Mutating a nanobody against POP5

The surface covered by the binder consists mostly of helical residues, with a short edge of strand beside them, and it mixes nonpolar side chains with charged ones. It belongs to the ribonuclease P/MRP protein subunit POP5 from Tubulinosematidae. The binder was a 123-residue nanobody, numbered sequentially along its chain.

Target sequence: MVRIKFRYIGIKYSFDTLTKYNINNKTFLDIITNHIKIEHGEIGVSKLTDFQITDNYPNNNIILFRVGRESKETILKILNQIKVLNGKKCDFSILGVSGAIRNVKNKILKHLKNN

Starting nanobody: QVQLQESGGGLVQPGGSLRLSCAASGDLSRVYAVGWYRQAPGHQRELVAVKKVFGGTEYTESVKGRFTISRDNARKMVYLQMNSLKPEDTAVYYCNAGAFRITGNTLRPADYWGQGTQVTVSS

This is the structural model for those sequences.
Amino acid sequence: MVRIKFRYIGIKYSFDTLTKYNINNKTFLDIITNHIKIEHGEIGVSKLTDFQITDNYPNNNIILFRVGRESKETILKILNQIKVLNGKKCDFSILGVSGAIRNVKNKILKHLKNN
Amino acid sequence: QVQLQESGGGLVQPGGSLRLSCAASGDLSRVYAVGWYRQAPGHQRELVAVKKVFGGTEYTESVKGRFTISRDNARKMVYLQMNSLKPEDTAVYYCNAGAFRITGNTLRPADYWGQGTQVTVSS
Repeated sequence: MVRIKFRYIGIKYSFDTLTKYNINNKTFLDIITNHIKIEHGEIGVSKLTDFQITDNYPNNNIILFRVGRESKETILKILNQIKVLNGKKCDFSILGVSGAIRNVKNKILKHLKNN
Repeated sequence: QVQLQESGGGLVQPGGSLRLSCAASGDLSRVYAVGWYRQAPGHQRELVAVKKVFGGTEYTESVKGRFTISRDNARKMVYLQMNSLKPEDTAVYYCNAGAFRITGNTLRPADYWGQGTQVTVSS
């Protein structure tokens, strides 16, 4: 019997302009779905399971979410492919990936203390 | 949510043609694929054709060269042109849309189905 396992992923996003953009939960989900629609021929939609945003730190441009274990590589590939949002250059950096949410939260806290 | 309504089924002789139509309504903004499936009595539902929004079109082998899926985005219609029909094409045909469903902070893929339309190819 196989137990369902999650991967928690903390990301930081940035834009190359002086204009600050906060990504709320709905916007982040729309970004993911729009990218999959555009790139769908190479990424199978069924490979994205159990996706849920668990925490959002909009003042620090950080989002913490989870996916099913088998979806980790798919979502990391999606985030690496997104380089432009609303006509602005953007980047997603990975702060941490873990099966335990506490490990990722600790990495986020460490990042917040150093910045 | 997506609603689908098929039409165009009926009785046809072998070698004949039918065109199935599927009217789509509701929130179509997150649809990533549309398609047609069929189910004969006692059999599992099987893919006939799928058209991905930004990918290709795929057909099951038994209908290649005979069936053509198409869509009219302005009218929110999906079509299946079926030519050279055979008795083994007899089935209920279902329109399908694959779409993302967002609920709160959760994202899930979902399938939406029409009620089906009967196609009967009678020798």

All structures and binding effects described here were computed, and none was measured. Each design was made from the best one so far, called the parent, and compared with it.

1. The first design changed N to Y at position 105, in CDR3. The asparagine had hydrogen-bonded to target N25 and lain against target I53, pairing with it backbone to backbone. Predicted affinity was far lower, and the parent was kept. No reliable binding arrangement emerged, perhaps because a large ring could not fit beside the strand.

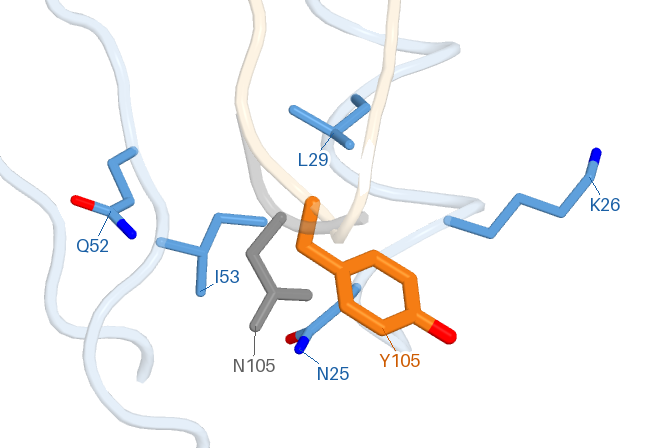
N to Y at position 105 near target N25, Q52 and I53, with the old side chain gray, the new one orange and target residues blue. Here and below, any dashes link polar atoms that lie close in one sampled model; the text goes by what most predictions agree on, which may be fewer bonds.

2. L to T at position 107 replaced a CDR3 leucine that touched target T33 and F51 and shared a backbone hydrogen bond with F51. This design ranked far worse and could not be placed on the target with confidence. Threonine is polar and branches next to the backbone, and either property may have been unwelcome.

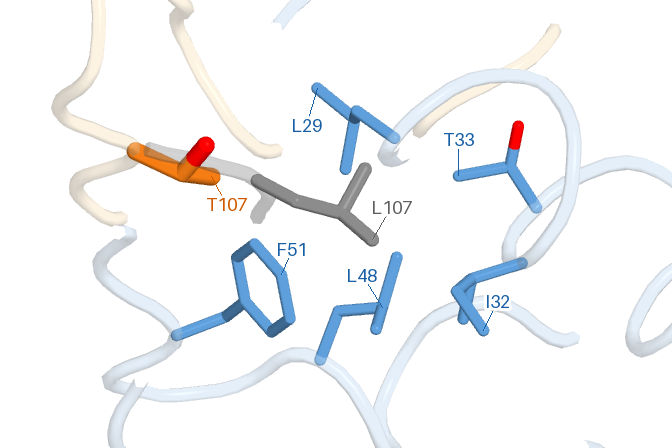
L to T at position 107, with target L29, T33 and F51.

3. The same leucine, lying against target T33 and F51, was mutated again: L to A at position 107. The modelled interface improved, and this design became the parent. Alanine kept the backbone bond and touched target L29, while binder Y32, F100 and I102 gained contacts with target K37, L48 and D30, respectively. A small, unbranched side chain probably let the neighbouring residues settle closer.

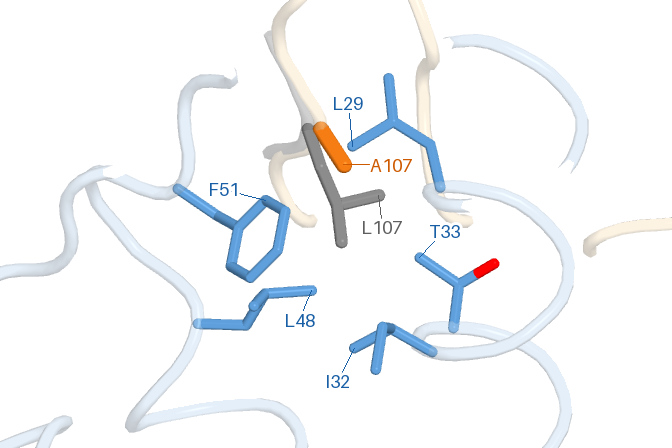
L to A at position 107, with target L29, T33 and F51.

4. Y to F at position 32 removed the hydroxyl from a CDR1 ring resting on target K37 and V45. The design ranked worse and was dropped. Phenylalanine touched the same two residues, so the contacts did not explain the difference.

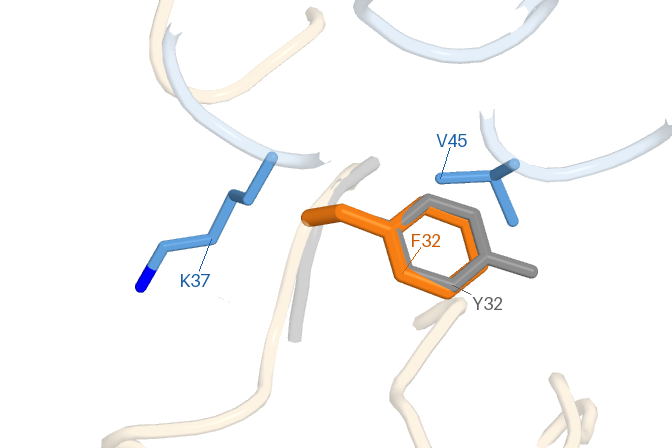
Y to F at position 32, with target K37 and V45.

5. Two CDR3 mutations came together, I to L at position 102 and N to T at position 105. The isoleucine had touched target L29 and D30, and the asparagine had paired with target I53. Predicted affinity fell steeply, so neither was retained. With no dependable model of the complex, the loss could not be traced to either mutation.

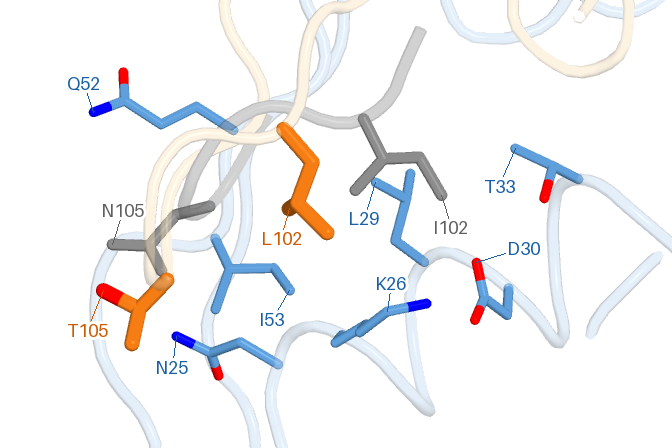
I to L at position 102 and N to T at position 105, with target L29, D30 and I53.

6. F to A at position 54, in CDR2, was combined with T to S at position 106. The phenylalanine had leaned on target K37 and I38, whereas the threonine only grazed target L29, F51 and Q52. The design ranked better, and both mutations were carried forward. Both new side chains made only faint contact, but binder V53 now reached target K37. Losing the ring may have let CDR2 approach the helix, although neither mutation was tested alone.

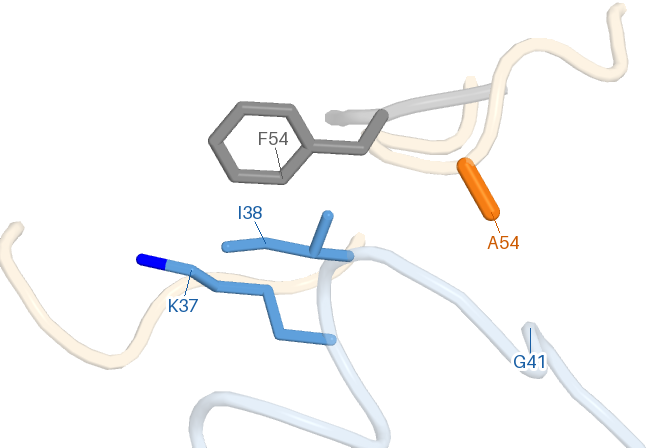
F to A at position 54, with target K37, I38 and G41.

7. Y to W at position 32 enlarged the ring lying on target K37 and V45. The modelled interface deteriorated, and the parent stood. Tryptophan added contacts with target G41 and E42, and binder A54 reached target E39, but the backbone bond between binder A107 and target F51 disappeared. The extra bulk may have bought local contact at the expense of the fit elsewhere.

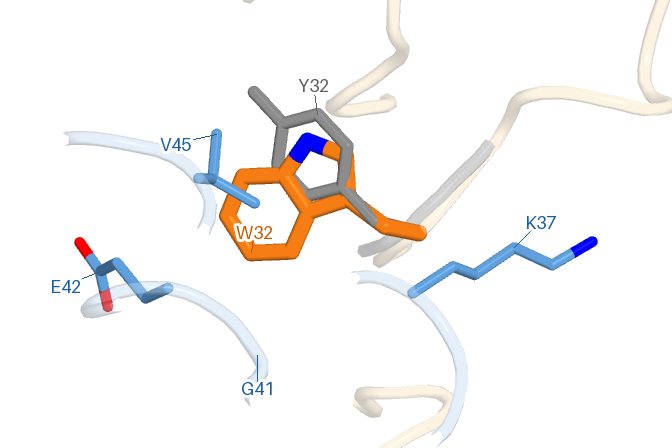
Y to W at position 32, with target K37, G41, E42 and V45.

8. This design paired F to L at position 100 with A to I at position 107. The CDR3 phenylalanine had covered target T33, I36, K37, V45 and L48, and the alanine had bonded to the backbone of target F51. It ranked far below the parent. Leucine missed K37 and L48, while isoleucine kept the backbone bond and touched target L29, I32, T33 and F51. Poorer coverage at 100 could have been responsible, as could branching near the backbone at 107, a feature isoleucine shares with threonine.

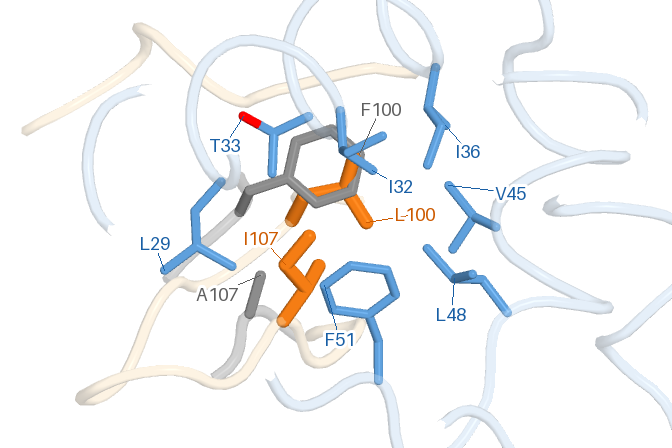
F to L at position 100 and A to I at position 107, with target T33, I36, V45, L48 and F51.

9. F to H at position 100 put a smaller, polar ring on the largely nonpolar patch around target I36, V45 and L48. Predicted affinity was much lower, and the mutation was discarded. The binder shifted, and histidine hydrogen-bonded to the backbone of target L48 while losing I36, K37 and V45. Binder Y32 and P109 also lost contacts. The new bond apparently could not replace the nonpolar packing.

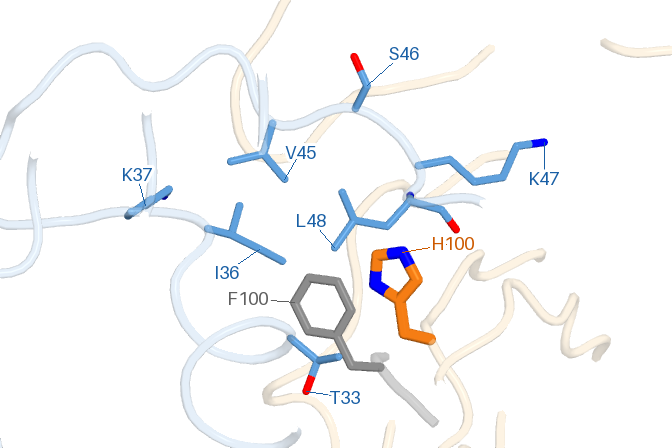
F to H at position 100, with target I36, V45, K47 and L48.

10. V to Y at position 53 was made together with F to A at position 100. The valine had touched target K37, and the phenylalanine had spanned the patch from target T33 to L48. The design ranked far worse, yielding no trustworthy arrangement of the two chains. Emptying that patch was a plausible cause, though the tyrosine may have contributed.

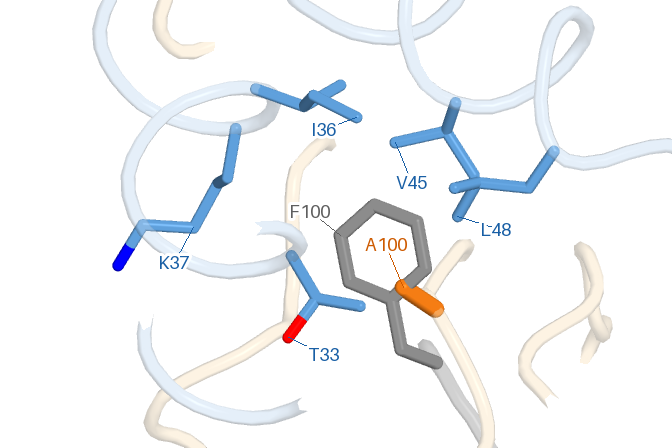
F to A at position 100, with target T33, I36, K37, V45 and L48.

11. K to W at position 52 replaced a CDR2 lysine that only brushed target E42. The modelled interface improved greatly, making this the new parent. Tryptophan lay against target G41, E42 and V45, and binder A54 gained a backbone hydrogen bond with target K37. Because glycine has no side chain, G41 probably offered a surface that a broad, flat ring could cover better than a flexible lysine.

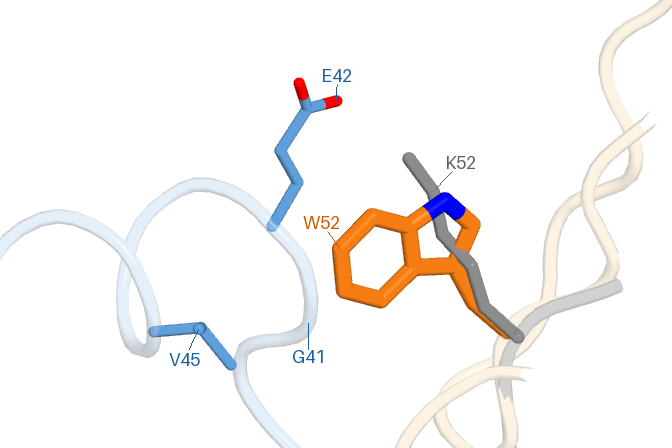
K to W at position 52, with target G41, E42 and V45.

12. S to G at position 29 accompanied F to Y at position 100. The CDR1 serine had formed a hydrogen bond involving backbone with target K37, and the phenylalanine had filled the patch around target I36 and V45. Predicted affinity dropped sharply, and the parent remained. Glycine preserved the bond, but tyrosine lost target I36 and K37, which cast suspicion on position 100.

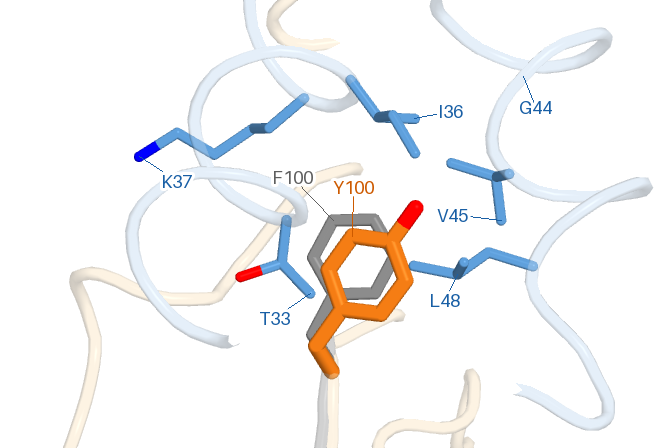
F to Y at position 100, with target I36, K37, V45 and L48.

13. F to Y at position 100 was then made alone, adding a hydroxyl to the ring that touched target T33, I36, K37, V45 and L48. This design also ranked far worse. Contact with I36 and K37 was again lost, and binder I102 left target D30. The tyrosine was thus enough for a large predicted loss, probably because its polar tip kept the ring from seating fully.

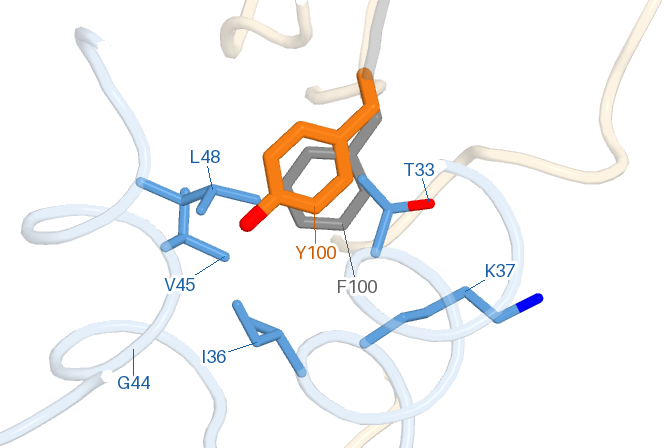
F to Y at position 100, with target T33, I36, K37, V45 and L48.

14. W to Q at position 52 was joined by N to D at position 105. The tryptophan had covered target G41, E42 and V45, and the asparagine by now hydrogen-bonded to target Q52 and I53. The modelled interface deteriorated badly, and both mutations were rejected. Glutamine reached only E42, bonding to its backbone. Aspartate kept the backbone pairing with I53 and bonded to target N25, but lost target Q52 and a second bond to I53. Either the missing ring or the missing amide donor could have mattered.

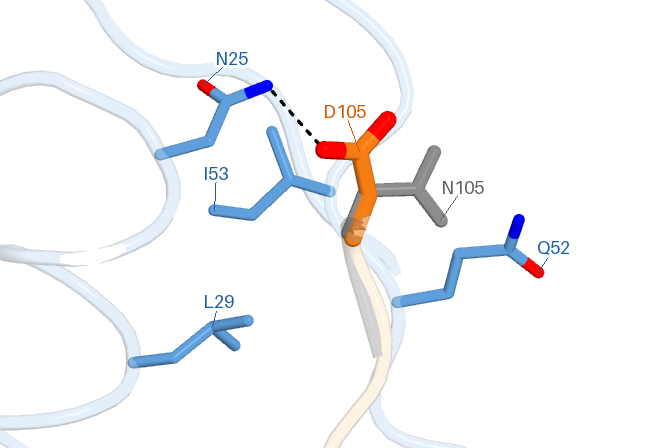
N to D at position 105, with target N25, Q52 and I53.

15. Y to R at position 32 exchanged the ring on target K37 and V45 for a long, positively charged side chain. Predicted affinity was far below the parent's, and no binding arrangement was convincing. Repulsion from K37 and loss of flat packing were possible reasons.

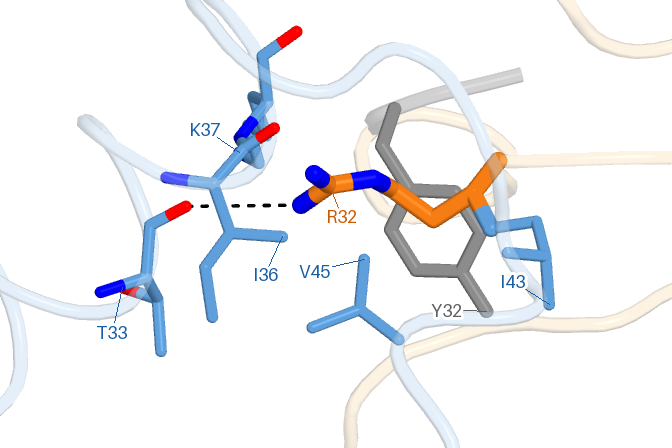
Y to R at position 32, with target K37 and V45.

16. V to F at position 31 was combined with V to S at position 53. The first valine had skimmed target K37, and the second had rested firmly against it. The design ranked worse and was set aside. Neither replacement made much contact, although binder A54 reached target E39. Weaker packing at 53 may explain the result, but the mutations were not separated.

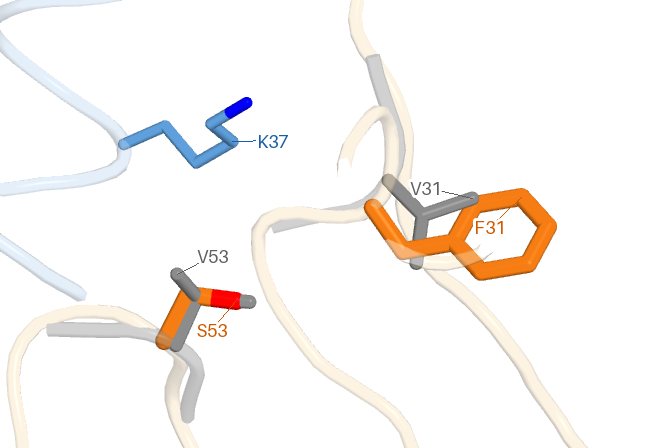
V to F at position 31 and V to S at position 53, with target K37.

The best design overall was design 11, which had a confidently modelled interface and ranked far better than the start. It carried K to W at position 52, F to A at 54, T to S at 106 and L to A at 107.

Final nanobody: QVQLQESGGGLVQPGGSLRLSCAASGDLSRVYAVGWYRQAPGHQRELVAVKWVAGGTEYTESVKGRFTISRDNARKMVYLQMNSLKPEDTAVYYCNAGAFRITGNSARPADYWGQGTQVTVSS

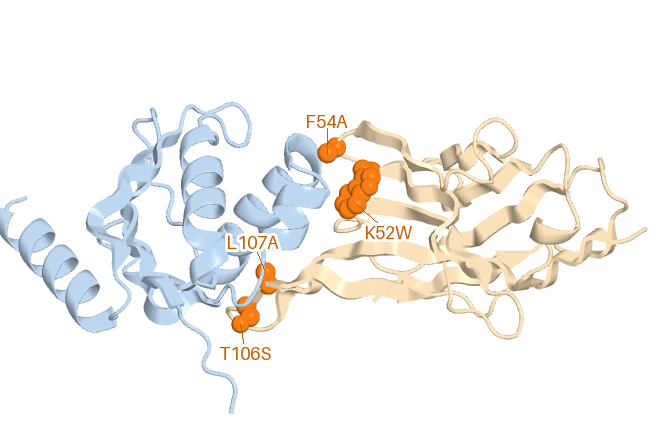
The final complex, with the target pale blue, the binder pale orange and side chains that differ from the start as orange spheres.

The predictions favored three aromatic residues in the binder: phenylalanine at 100 on the patch around target I36, V45 and L48, tryptophan at 52 over target G41, E42 and V45, and tyrosine at 32 on target K37 and V45. Along the target's strand edge, they favored asparagine at 105 bonding to Q52 and I53, followed by a small alanine at 107 pairing with the backbone of F51. Alanine at 54 and serine at 106 were favored as a pair. Binder V53 and I102 supplied further packing, and binder R30 formed a salt bridge with target D30, though none was tested alone.

The predictions argued against polar rings or smaller side chains at 100, any of the replacements tried at 32, a bulky ring at 105, and branching near the backbone at 107. Added contacts did not reliably raise predicted affinity, particularly when existing packing or backbone bonds were lost.